Mutations in a minibinder against Umboniibacter PhnA

The target is the protein PhnA from Umboniibacter, or possibly one domain of it: MSKGREKHQARLNELSLFGKDLARRSGRKCELCEASGVALKVVEVEPAPKEPDFNYCVFICDSCDDQLRSPKRRDHNHWRCLAQSVWSETPAIQALSIWLVRQIPEDWATDTVEMLFADEHVMQWADTINFDGK

The starting design is a 75-residue minibinder: NKLSPEQKAFFKRFAKLTGVASGEEFDEYFEEAIERGEVTYEELEKEVEKFLKKHPKYRNAIKQLRKKAEALAKQ

Modelled complex:
């Protein structure tokens, strides 16, 4: 029990060390919705590697994080940003965006899915993401 | 004056990305205009360059569309 809590806290501490570089990469904006002037947090994109890895981390706002984890709370107008983020140069953001946009039942999202292209490893990553337990 | 399969796949998707034409509109109007010499390949490439100057955040999208076009042409 205490070793599991200590290991989890150690992981969070290691992830927090990425915050400066993630703020630089993101331009201090949410990497999904580009919101600025809001608190941003480090989120690991599934499947998380055994060791914390910067390339599996995204820097996103609480609104995006909450909606990723709660399908019923997803506001489809909020997620129009996915039409842009599916083209991200950051593979973790691209994979996450592809995974999510596929689930948005709107014409703009369907059009986005039809147009998108990503390297094979990003497409495979998008297929394995599961933030909502499904 | 005929686009290669790779060029056709790329420009068709570029037109859709920029909102200039749907895939069906591209097949009906733009491809035929190119065959008749009313629009040149060089003019189309200049439009891509102009778009990227105005919208540099789309650089990766254009790169990925070219890769998609290459992949489709190999099928």
């Amino acid at each position: 029990m205490s070793k599991g809590r200590e290991k989890h806290q150690a992981r969070l501490n290691e992830l927090s060390l990425f915050g400066k570089d993630l703020a630089r990469r993101s331009g201090r904006k949410c990497e999904l919705c580009e919101a600025s002037g809001v608190a941003l947090k480090v989120v690991e994109v599934e499947p998380a590697p055994k060791e914390p890895d910067f390339n599996y981390c995204v820097f996103i706002c609480d609104s995006c994080d909450d909606q990723l984890r709660s399908p019923k709370r997803r506001d489809h107008n909020h997620w129009r940003c996915l039409a842009q983020s599916v083209w991200s140069e950051t593979p973790a953001i691209q994979a996450l965006s592809i995974w999510l946009v596929r689930q948005i039942p709107e014409d703009w999202a369907t059009d986005t899915v039809e147009m998108l292209f990503a390297d094979e490893h990003v497409m495979q990553w998008a297929d394995t993401i599961n933030f909502d337990g499904k | 004056n005929k686009l290669s399969p790779e060029q056709k796949a790329f420009f068709k998707r570029f037109a859709k990305l920029t909102g200039v034409a749907s895939g069906e509109e591209f097949d009906e109007y733009f491809e035929e205009a190119i065959e008749r010499g009313e629009v040149t390949y060089e003019e189309l490439e200049k439009e891509v360059e102009k778009f990227l100057k105005k919208h540099p955040k789309y650089r990766n999208a254009i790169k990925q569309l070219r890769k998609k076009a290459e992949a489709l042409a190999k099928q």

All structures and effects on binding described here are computed predictions, not laboratory measurements.

The first variant carries A61V in the binder's helix 4. Modeling suggests that the binder loses affinity with this mutation, so A61 stays. Neither the starting design nor the variant can be placed reliably on the target, which leaves no contacts to explain the difference.

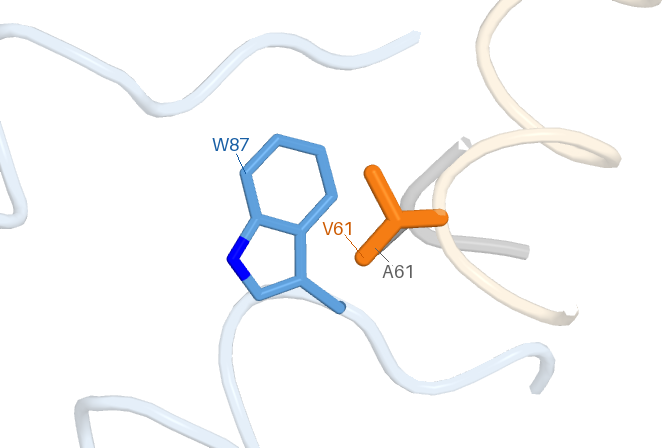
A61V near target W87, with the old side chain in gray, the new one in orange and the target in blue. Dashes in these pictures mark polar contacts in a single prediction; the description keeps to bonds found in a majority of the models.

In helix 1, the A15V mutant looks like an improvement in predicted binding and becomes the best design so far. The binder now takes a defined position on the target, although V15 makes no consistent contact with it. The effect may be indirect, perhaps through the binder's own packing.

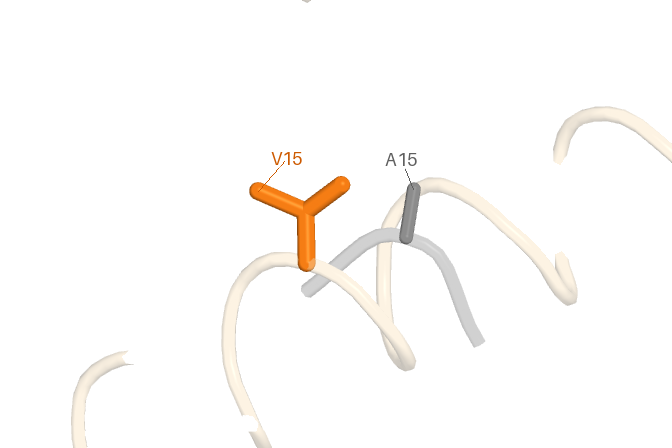
A15V, with no target residue close enough to draw.

With the loop mutation K57A, predicted affinity holds. Binder K57 lies against target E34 and Q84 and forms a salt bridge with E34, but also sits near the positive charge of target K29. Alanine keeps only the Q84 contact, so the lost attraction and the relieved repulsion may cancel. K57 stays.

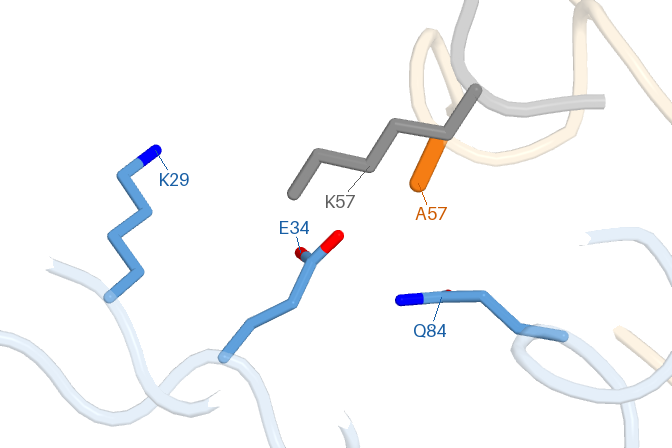
K57A with target K29, E34 and Q84.

The R13S variant's modeled affinity probably stays level with the best design so far, and the mutation is not kept. In helix 1, R13 only grazes target M115, and serine has no lasting contact. Gains and losses elsewhere may balance: binder K16 picks up contact with M115, for example, while binder V20 gives it up.

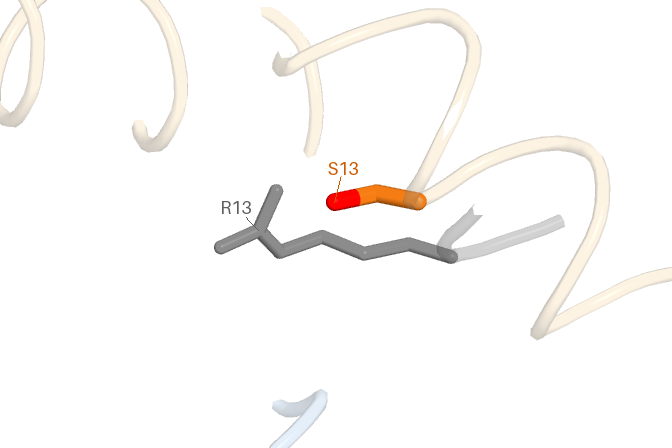
R13S, with no target residue within drawing range.

The likely effect of L72Y in helix 4 is that predicted binding gets weaker, so L72 stays. The leucine has no regular partner on the target, yet with tyrosine the binder no longer docks reliably. The contacts do not explain why.

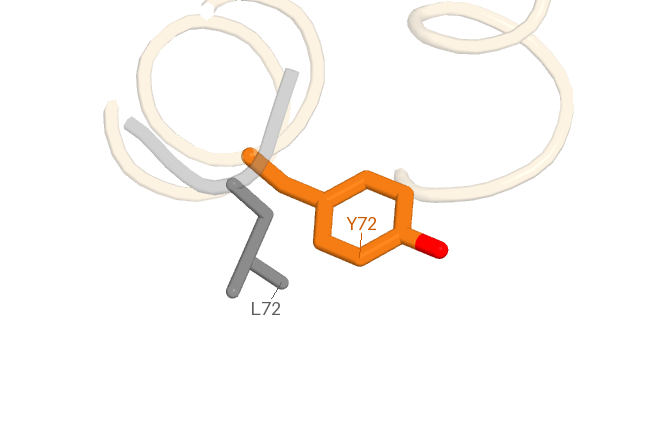
L72Y, with no target residue near enough to show.

Modeling suggests that, with A71V, the binder gains affinity, and the mutation joins A15V in the best design so far. Alanine at this helix 4 position makes no consistent contact, whereas valine reaches target F117, plausibly covering part of its nonpolar ring. Binder V20 also gains a backbone hydrogen bond to target R80.

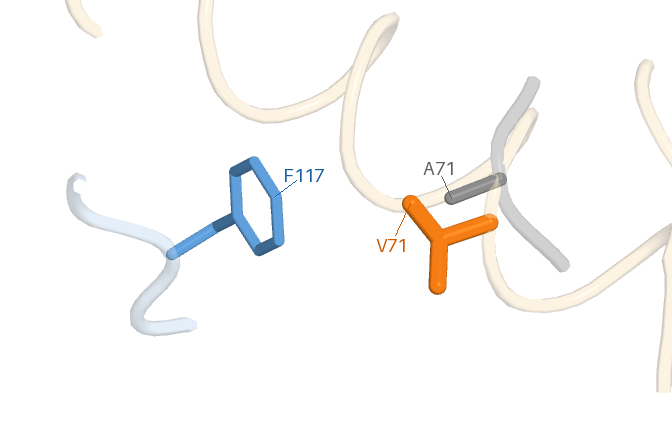
A71V with target F117.

Honestly, the V20I mutant looks like a step backward in predicted binding, and it is dropped. In helix 1, V20 rests on target M115 and hydrogen bonds to target R80 through its backbone. Isoleucine only brushes target A83, W108, T112 and M115. Binder K16 loses its salt bridge to target E114, and binder L65 leaves M115, suggesting that the extra bulk shifts the fit.

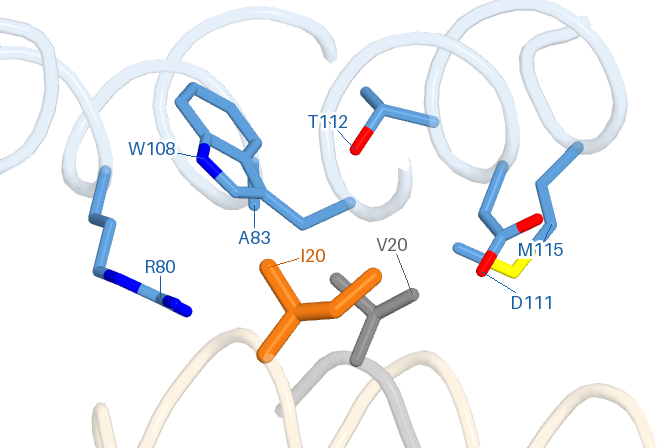
V20I with target R80, A83, W108, D111, T112 and M115.

As a result of Q64V in helix 4, predicted affinity decreases, so Q64 stays. Both side chains lie against target W87, but with valine, binder L65 and V71 lose touch with target M115 and F117, respectively. The shorter, branched residue may change how the helix sits.

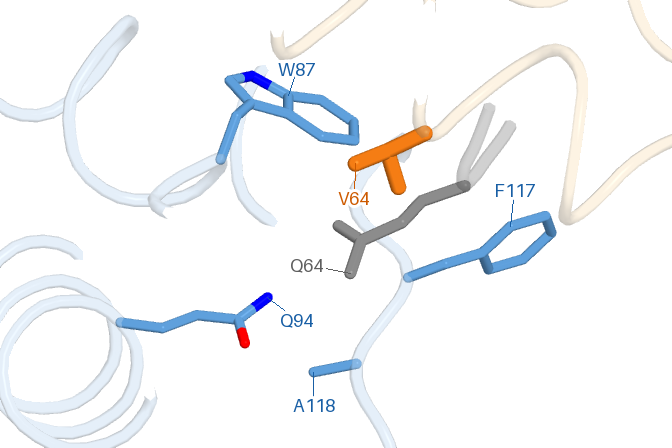
Q64V with target W87, Q94, F117 and A118.

The R13L variant's modeled affinity rises far above that of the best design so far, and the mutation is carried forward with A15V and A71V. Where arginine only skims target M115, leucine settles against it. An uncharged, hydrophobic side chain probably suits the nonpolar methionine better, and leucine has the reach that serine lacks.

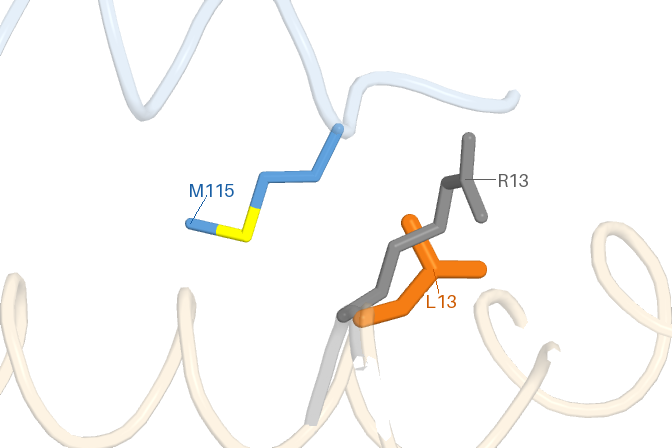
R13L with target M115.

The expected effect of the loop mutation Y58A is that binding gets much weaker, so Y58 stays. The tyrosine covers target A83, Q84 and W87, and alanine holds on to none of them. Binder K16 also loses its salt bridge with target D111. The broad aromatic ring appears to anchor the loop.

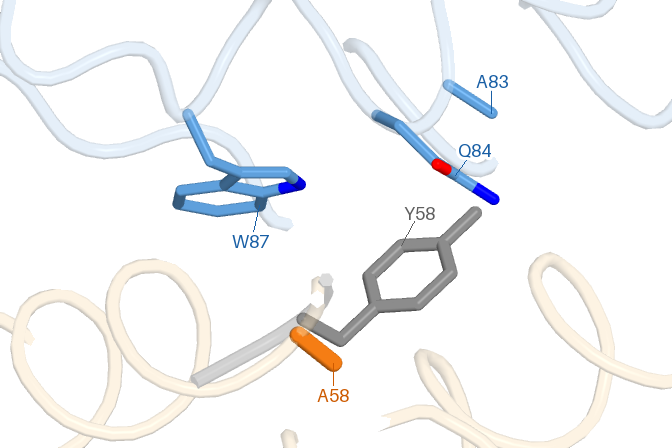
Y58A with target A83, Q84 and W87.

Modeling suggests that the binder retains its affinity with E6A in helix 1. Neither glutamate nor alanine consistently meets the target here, which fits the lack of effect. The mutation is not kept.

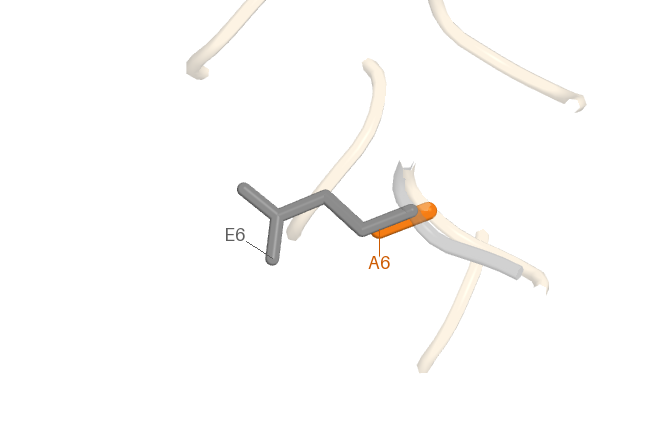
E6A, with no target residue close enough to draw.

The L65D mutant looks like a large step backward in predicted binding and is discarded. From helix 4, L65 touches target W87 and M115, while the aspartate variant finds no reliable placement. Burying a charge against these nonpolar side chains is probably costly.

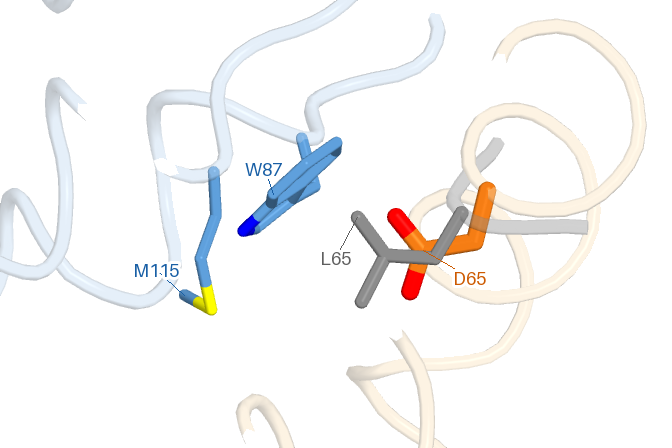
L65D with target W87 and M115.

After R36K in helix 2, predicted affinity holds, and R36 stays. The swap preserves the positive charge, and neither side chain has a lasting contact with the target.

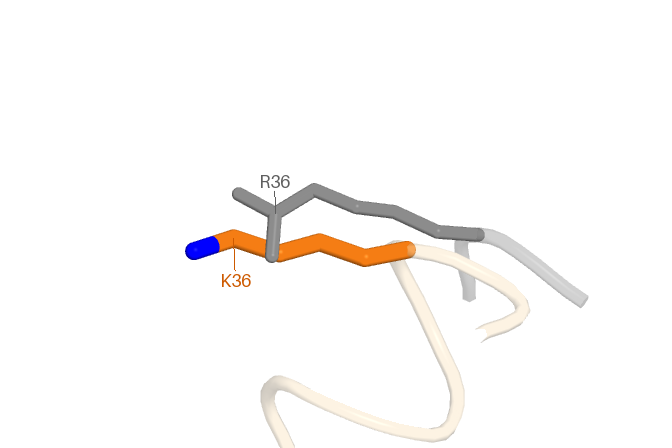
R36K, with no target residue near enough to show.

The L13V variant's modeled affinity sinks far below that of the best design so far, so L13 stays. Valine still touches target M115, but binder K16 loses its contact with target D111 and its salt bridges to D111 and E114. Being hydrophobic seems insufficient here. Leucine's length, or its greater preference for helices, may help position K16.

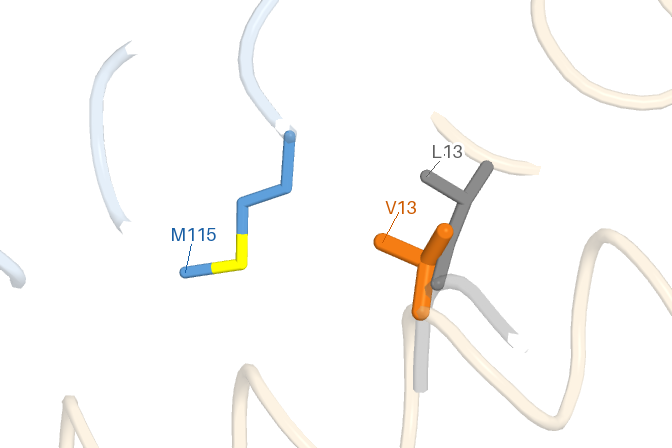
L13V with target M115.

The expected effect of L17N in helix 1 is that binding gets much weaker, and L17 is retained. The leucine sits against target M115, and with asparagine the binder's placement becomes uncertain. A polar amide is probably a poor partner for the methionine.

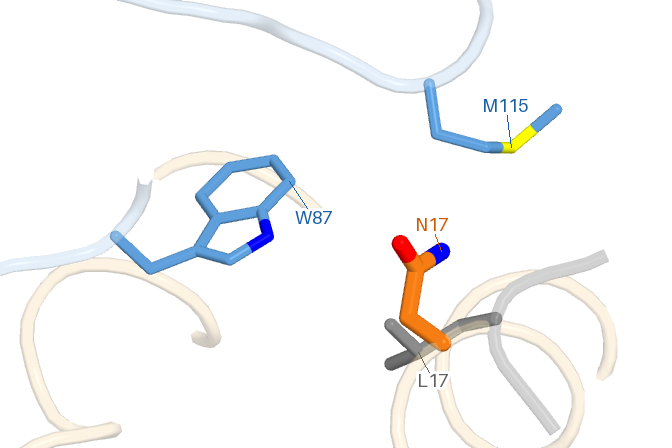
L17N with target W87 and M115.

Modeling suggests that, with V20K, the binder loses affinity, so V20 stays. In the best design so far, V20 touches target D111 and M115. Lysine keeps the M115 contact and forms a salt bridge with D111, while binder K67 gains one with target D119. However, binder K16 lets go of D111, and binder K57 no longer lies against target E34. The new lysine may compete with K16, and like isoleucine it may be too large.

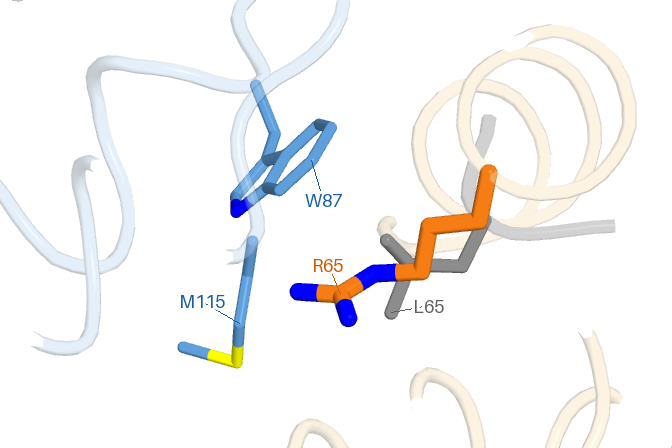
L65R with target W87 and M115.



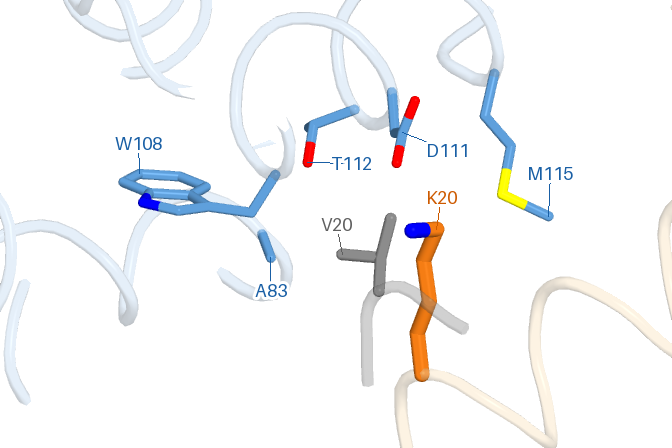
V20K with target A83, W108, D111, T112 and M115.

The L65R mutant, tried just before V20K, looks like a large step backward in predicted binding and is dropped. Leucine's contacts with target W87 and M115 give way to an uncertain placement, as with aspartate, suggesting that neither charge suits this site.

As a result of L65Y, predicted affinity decreases sharply, and L65 stays. Tyrosine keeps the contacts with target W87 and M115 and adds a hydrogen bond to the M115 backbone. Binder N60, Q64 and K67 also gain contacts, but binder K16 loses its salt bridges to target D111 and E114. The bulky ring may displace helix 1.

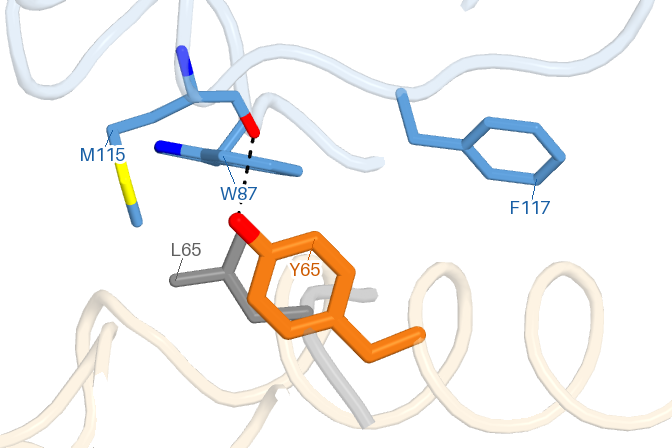
L65Y with target W87, M115 and F117.

The best design overall combines R13L, A15V and A71V: NKLSPEQKAFFKLFVKLTGVASGEEFDEYFEEAIERGEVTYEELEKEVEKFLKKHPKYRNAIKQLRKKAEVLAKQ

It is predicted to bind far better than the starting design, with moderate confidence in the interface.

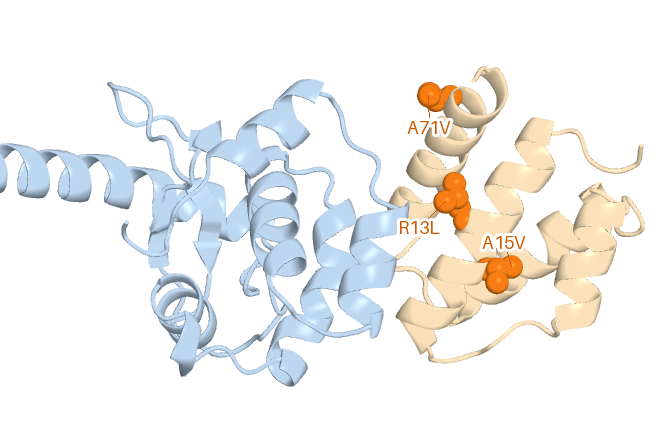
The final complex, with the target pale blue, the binder pale orange and the side chains that differ from the start as orange spheres.

The predictions favor a binder that covers target W87, M115 and F117 with well-fitting, largely nonpolar side chains. On the binder, that means leucines at 13, 17 and 65 and valine at 20 around M115, tyrosine at 58 and glutamine at 64 against W87, and valine at 71 against F117. Binder K16 adds salt bridges to target D111 and E114, whose loss accompanies several setbacks, and binder N60 and K68 hydrogen bond to the target backbone, though none of these residues is mutated directly. Binder V15, A61 and L72 are preferred for reasons the contacts leave open.

The predictions disfavor polar or charged replacements for the leucines at binder positions 17 and 65, valine at 13 or 64, loss of the ring at 58, and extra bulk at 20 or 65, even when it brings a new hydrogen bond or salt bridge.